Researcher: The target is a MarR family EPS-associated transcriptional regulator from Betaproteobacteria: MTPEEQASFRLLRAVQQHPEYSQRELAQAVGLSLGRTNYVLRALIEKGWVKIDRFMQSTEKVNKTAYILTPTGLHHRLMLTRNYINRKKQEYAALESELAVLLAEEGEGARSKPVTGFGGPTQQ

The starting nanobody, numbered sequentially along its chain, is: QVQLVESGGGLVQAGGSLRLSCAASRSLSSDYDMGWYRQAPGKQRELVADITYAGTGDYADSVKGRFTIARDNAKNTAYLQMNSLKPEDTAVYYCNALNSRNFFDQLWGQGTQVTVSS

The two are predicted to dock like this:
Amino acid sequence: MTPEEQASFRLLRAVQQHPEYSQRELAQAVGLSLGRTNYVLRALIEKGWVKIDRFMQSTEKVNKTAYILTPTGLHHRLMLTRNYINRKKQEYAALESELAVLLAEEGEGARSKPVTGFGGPTQQ
Amino acid sequence: QVQLVESGGGLVQAGGSLRLSCAASRSLSSDYDMGWYRQAPGKQRELVADITYAGTGDYADSVKGRFTIARDNAKNTAYLQMNSLKPEDTAVYYCNALNSRNFFDQLWGQGTQVTVSS
């Protein structure tokens, strides 16, 4: 999963969860700069995965922007969710392996020094 | 109408340094973040670095540790210090100002060429 795909996944998820968020609020939610968020949003809009809905709030006479996940975007967000889960499973497995190595190294330092030809039971 | 004008581009040997400047023709409000993009021939334009009005910078992974973005709000100017330049950094560099309150409000410079010879 490339860094760009990770940013797209986080942003699509944030757009789905917070349709009321401004561009800066989205940036804060996903841990990206405003410029990086705009860059990714522009790419997602260009792909047709996100659309911008712009309307005037009558009580304030202020333009309001909403970022809306399209059906195509939802499909790709779900695909990216699966990829994200798989990557996290791989990272977890790698962490478990690293821990096992480190624990083995710690136990090696605790063994009796002259015992190198094993068969020996684990006294413990 | 606010215009952004880049300067400081040129030809440099690999391993060398350049400092780009981007001056805004008028004061920008605190709603604007400033940034640098680049585009090499045949490639898409990519974000290199950007900086908030408060001075918080962010970088593309490809330039982290080599490039530094800075901003002088009193002079309406952003700077990109580029060190340890590589041939892969060869591109037209564009200054950008992006209004955080309006997705469609952004400003672009005309670009400055940076060429890194091997």

Modeller: All structures and binding outcomes here are computed, not measured.

Researcher: The first trial changes the binder's D to M at position 33 and Y to W at position 59. D33 forms a salt bridge with target R24 and touches L34, while Y59 has a backbone hydrogen bond with target R36. How does this look for binding?

Modeller: Poor; predicted binding deteriorates sharply. No reliable pose emerges. Losing the salt bridge may matter, but either substitution could be responsible.

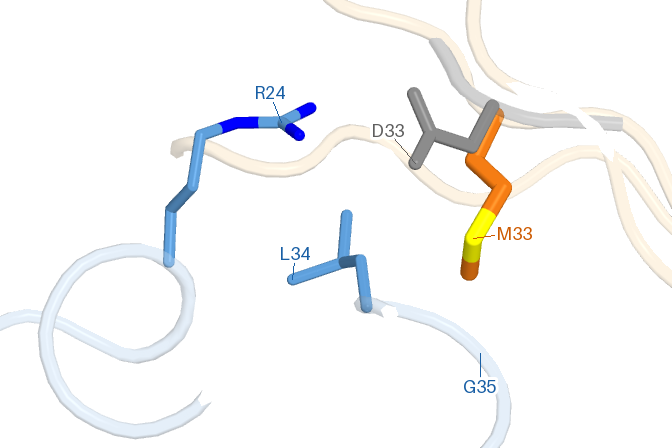
D to M at position 33, overlaid on the baseline pose near target R24, L34 and G35, with the old side chain gray, the new orange and target residues blue. These views use one predicted model apiece and draw its polar contacts as dashes; the text goes by what most predictions agree on, which may be fewer bonds.

Researcher: Next come R to K at position 101 and Q to E at position 106, in the binder's CDR3 loop. R101 has no stable contact, and Q106 grazes target N38 and R42. Should these be avoided?

Modeller: No, they boost predicted binding, making this the baseline, our running best. E106 forms a salt bridge with target R42, while K101 stays unengaged. The charge pairing probably outweighs lost contacts with target R36 and L34, though neither substitution is tested alone.

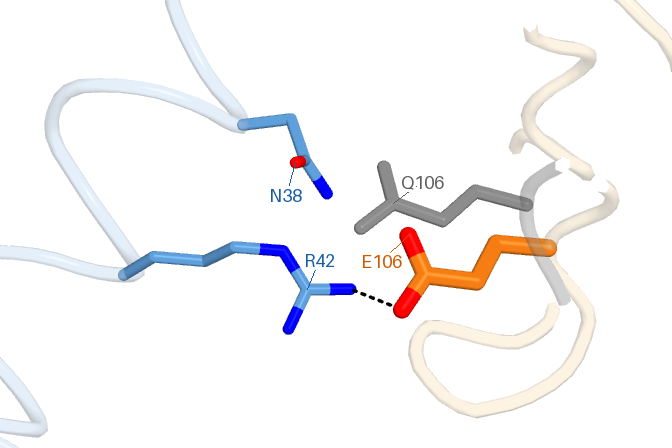
Q to E at position 106, with target N38 and R42.

Researcher: Tighter or looser after D to H at position 58 and F to I at position 103? D58 touches target S33, and F103 nestles against target L41, R42, I45, I52 and Y67.

Modeller: Looser, in the prediction. H58 still touches S33. I103 keeps L41 and R42 and adds contacts with target Q23 and N38, but leaves I45, I52 and Y67. That hydrophobic patch may prefer an aromatic ring, although H58 could contribute to the decline.

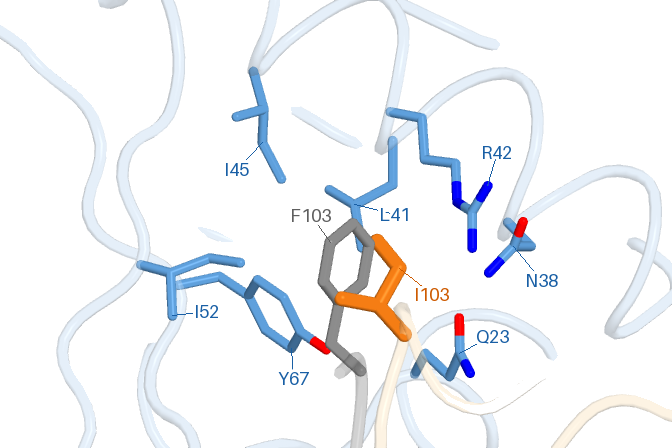
F to I at position 103, with target Q23, L41, R42, I45, I52 and Y67.

Researcher: How do D to Y at position 33 and L to M at position 98 look? D33 pairs with target R24, and L98 rests against target N38.

Modeller: Poor; modelled binding falls steeply, with no dependable pose. Tyrosine cannot replace aspartate's charge, a plausible cause, but the two effects aren't separated.

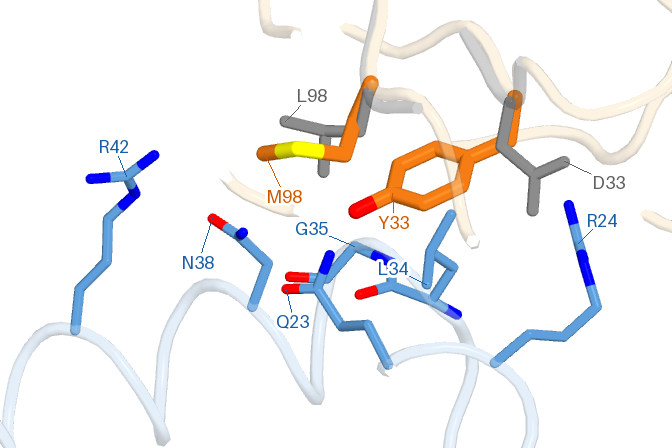
D to Y at position 33 and L to M at position 98, overlaid on the baseline pose near target R24, L34 and N38.

Researcher: Should we avoid N to D at position 102 with F to P at position 103? N102 has no lasting contact, while F103 covers the target's hydrophobic patch.

Modeller: Yes, predicted binding drops heavily and the binder's placement becomes uncertain. Proline removes the aromatic ring and constrains the backbone, which may distort the loop. The added charge could also hurt.

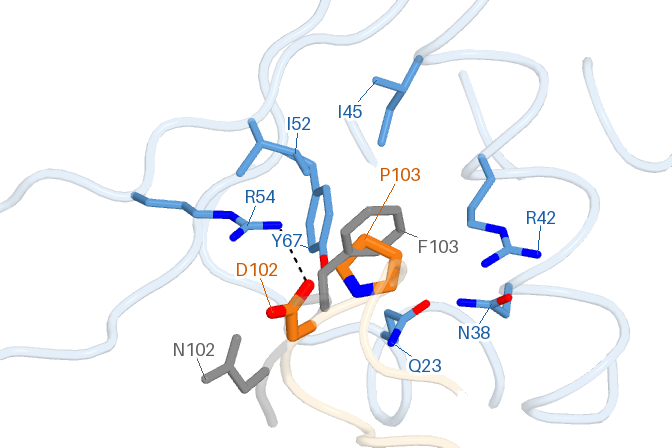
N to D at position 102 and F to P at position 103, with target R42, I45, I52 and Y67.

Researcher: Tighter or looser after just D to P at position 33, the CDR1 residue contacting target R24 and L34?

Modeller: Much looser, as computed, with no trustworthy pose. This isolates position 33, though the cause could be either the missing charge or proline's rigidity.

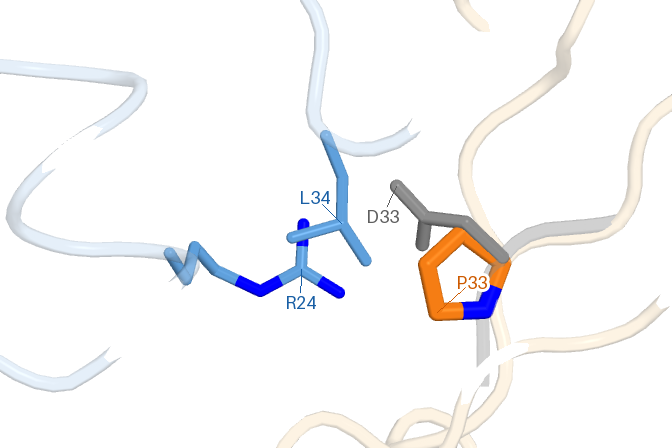
D to P at position 33, overlaid on the baseline pose near target R24 and L34.

Researcher: How do S to A at position 100 and F to I at position 103 look? S100 hydrogen-bonds to target R24 and touches L34, and F103 lies on the hydrophobic patch.

Modeller: Poor; expected binding deteriorates greatly, and no clear pose remains. Isoleucine fares less badly in its earlier pairing, so losing serine's hydroxyl may add to the damage.

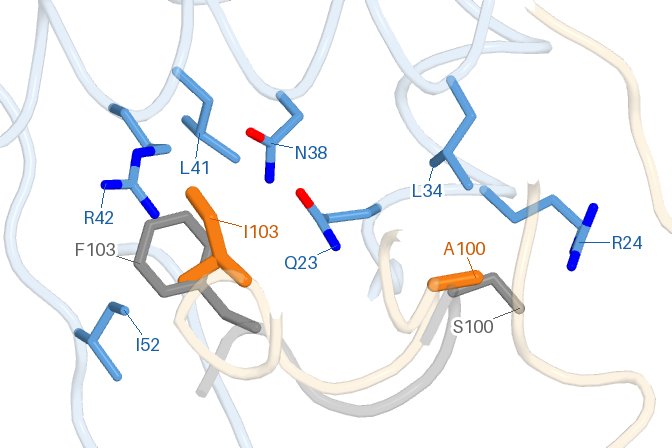
S to A at position 100 and F to I at position 103, with target R24, L34, L41 and R42.

Researcher: Should F to L at position 103 with F to Y at position 104 be avoided? Both original rings touch target I52, and F104 also meets target R54.

Modeller: Yes, computed binding drops sharply, without a settled pose. Leucine may be a poor replacement for a flat ring, or the new hydroxyl at 104 may fit badly.

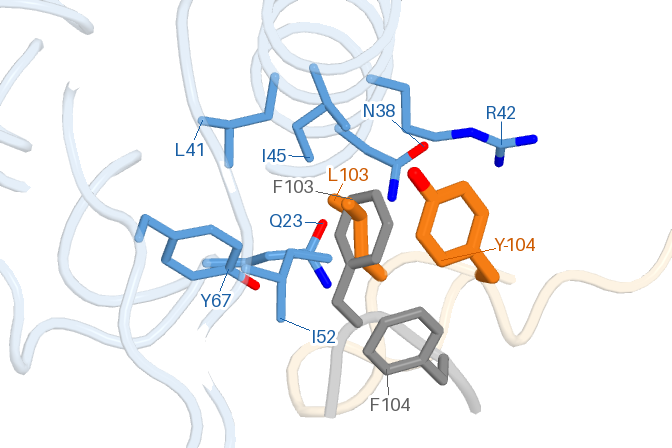
F to L at position 103 and F to Y at position 104, with target L41, I45, I52 and Y67.

Researcher: Tighter or looser after N to H at position 99 and F to Y at position 103? N99 only brushes target Q23, and F103 occupies the patch around target I45.

Modeller: Tighter, by prediction, and both join the baseline. H99 gains a backbone hydrogen bond with Q23. Y103 keeps target I45, I52 and Y67, trading L41 and R42 for T65, where it adds a backbone hydrogen bond. Binder S100 and K101 now bond backbone to backbone with target R24 and T65, respectively. The loop seems better seated with its aromatic contact preserved, though the credit belongs to the pair.

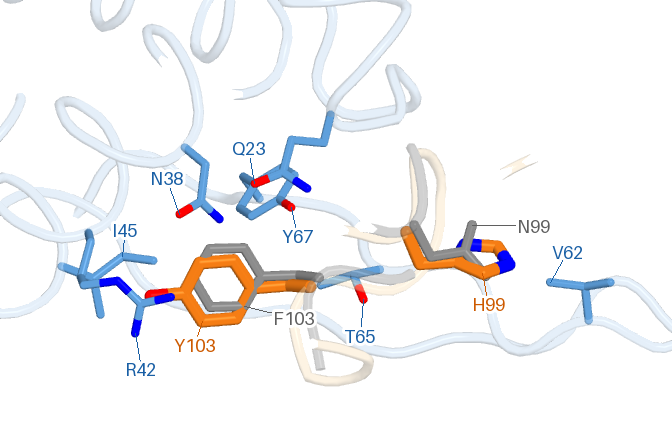
N to H at position 99 and F to Y at position 103, with target Q23, I45, T65 and Y67.

Researcher: How do L to R at position 98 and F to I at position 104 look? L98 contacts target N38, and F104 leans on target I52 and R54.

Modeller: Poor; predicted binding is far weaker, with no credible pose. Arginine may be repelled by this arginine-rich surface, and isoleucine may cover less of it than the ring.

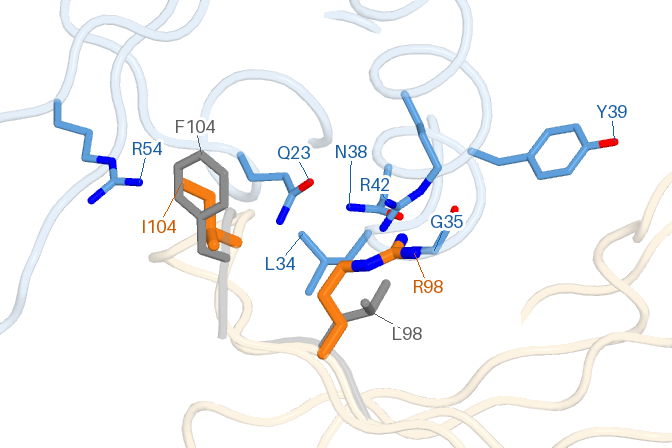
L to R at position 98 and F to I at position 104, overlaid on the baseline pose near target N38, R42 and R54.

Researcher: Should S to V at position 100 be avoided? S100 sits against target R24, with their backbones hydrogen-bonded.

Modeller: Yes, modelled binding drops. V100 keeps those contacts and adds target L34, but binder K101 and Y103 lose backbone bonds with target T65. The branched side chain probably shifts the loop.

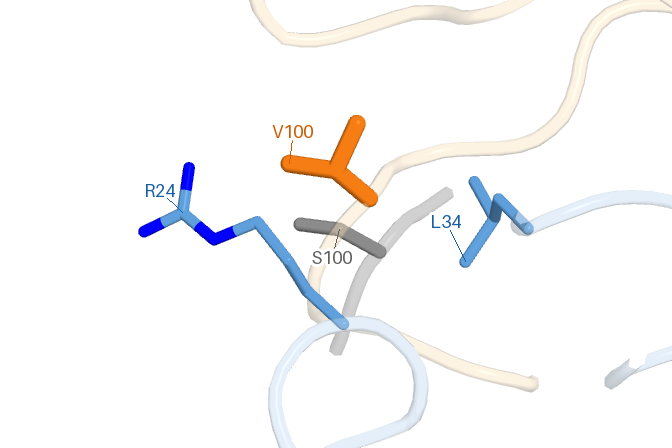
S to V at position 100, with target R24 and L34.

Researcher: Tighter or looser after S to G at position 100, replacing that same serine beside target R24?

Modeller: Tighter, as modelled, so G100 enters the baseline. It keeps the backbone bond with R24 and adds one with target S22. Binder D31 gains a backbone bond with R24, and F104 reaches target T65. Glycine's flexibility may let the loop settle closer. Small size may not suffice, given alanine's result in an earlier pair.

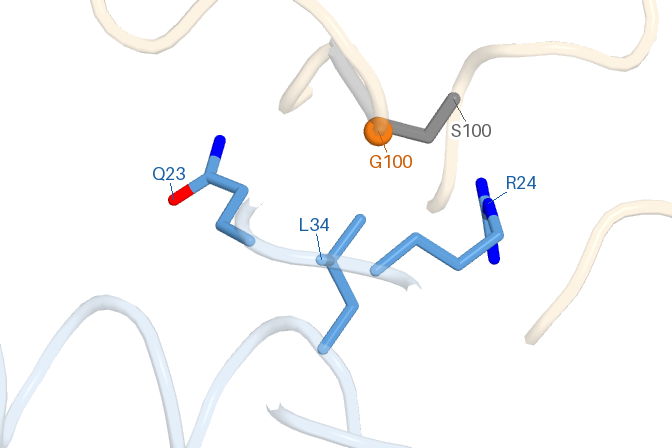
S to G at position 100, with target Q23, R24 and L34.

Researcher: How do K to Y at position 101 and N to Y at position 102 look? K101 now has a salt bridge with target E60 and backbone bonds with T65, while N102 hydrogen-bonds to target N63's backbone.

Modeller: Poor; predicted binding deteriorates. Y101 touches target S22 and Y102 touches target V62, but those polar links disappear, as does Y103's hold on T65. The bulky rings apparently cannot compensate.

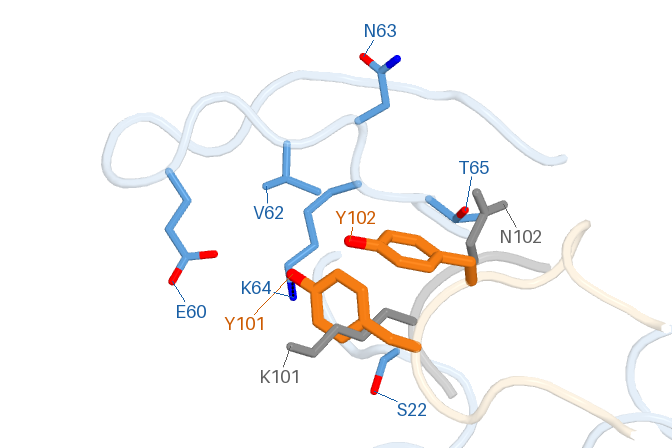
K to Y at position 101 and N to Y at position 102, with target S22, E60, V62, N63 and T65.

Researcher: Should D to A at position 50 be avoided? This CDR2 aspartate hydrogen-bonds to target S33 and the backbone of G35.

Modeller: Yes, expected binding drops. A50 makes no persistent contact. Binder D58 and Y59 regain their bonds with target R36, but these seemingly cannot replace the hydrogen bonds that D50 accepts.

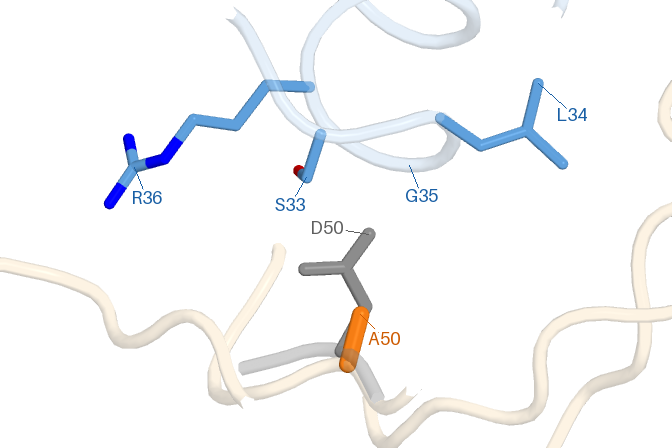
D to A at position 50, with target S33, L34, G35 and R36.

Researcher: Tighter or looser after D to Q at position 31 and G to Y at position 100? Both original residues have backbone bonds with target R24, and G100 also with target S22.

Modeller: Far looser, in the prediction, with no reliable placement. Tyrosine probably crowds the close approach that glycine allows, though Q31 may contribute.

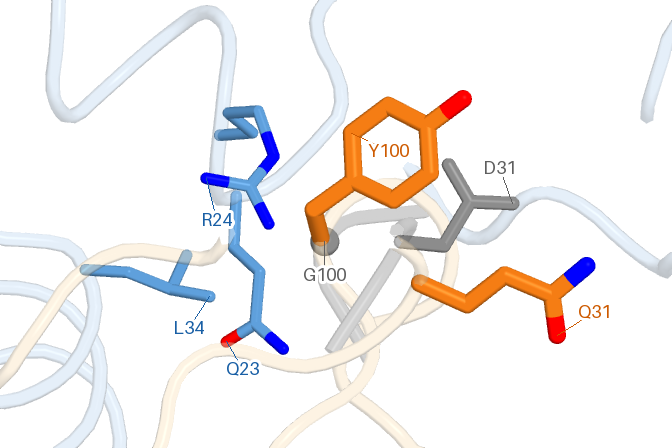
D to Q at position 31 and G to Y at position 100, overlaid on the baseline pose near target Q23, R24 and L34.

Researcher: Which design is best overall?

Modeller: The one carrying H99, G100, K101, Y103 and E106, predicted to bind far better than the start: QVQLVESGGGLVQAGGSLRLSCAASRSLSSDYDMGWYRQAPGKQRELVADITYAGTGDYADSVKGRFTIARDNAKNTAYLQMNSLKPEDTAVYYCNALHGKNYFDELWGQGTQVTVSS

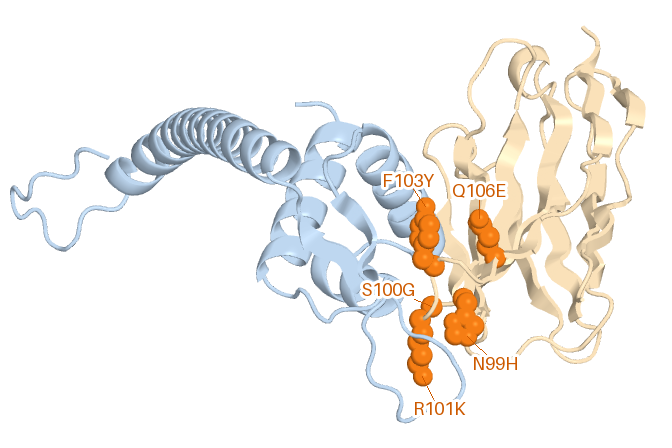
The final complex, with the target pale blue, the binder pale orange and side chains that differ from the start as orange spheres.

Researcher: What does this target want from a binder?

Modeller: The predictions favor acidic side chains at binder positions 33 and 106, facing target R24 and R42, and at 50, accepting hydrogen bonds from target S33 and G35. They favor aromatic rings at 103 and 104 over the patch around target I52, and flexible glycine at 100 against target S22 and R24. Around that glycine, polar H99, K101 and N102 link the loop to target Q23, E60, N63 and T65.

They disfavor removing the acid at 33 or 50, and placing branched or bulky residues at 100. On the less certain evidence of paired substitutions, they also disfavor nonaromatic residues at 103 or 104, arginine at 98, and tyrosines at 101 and 102.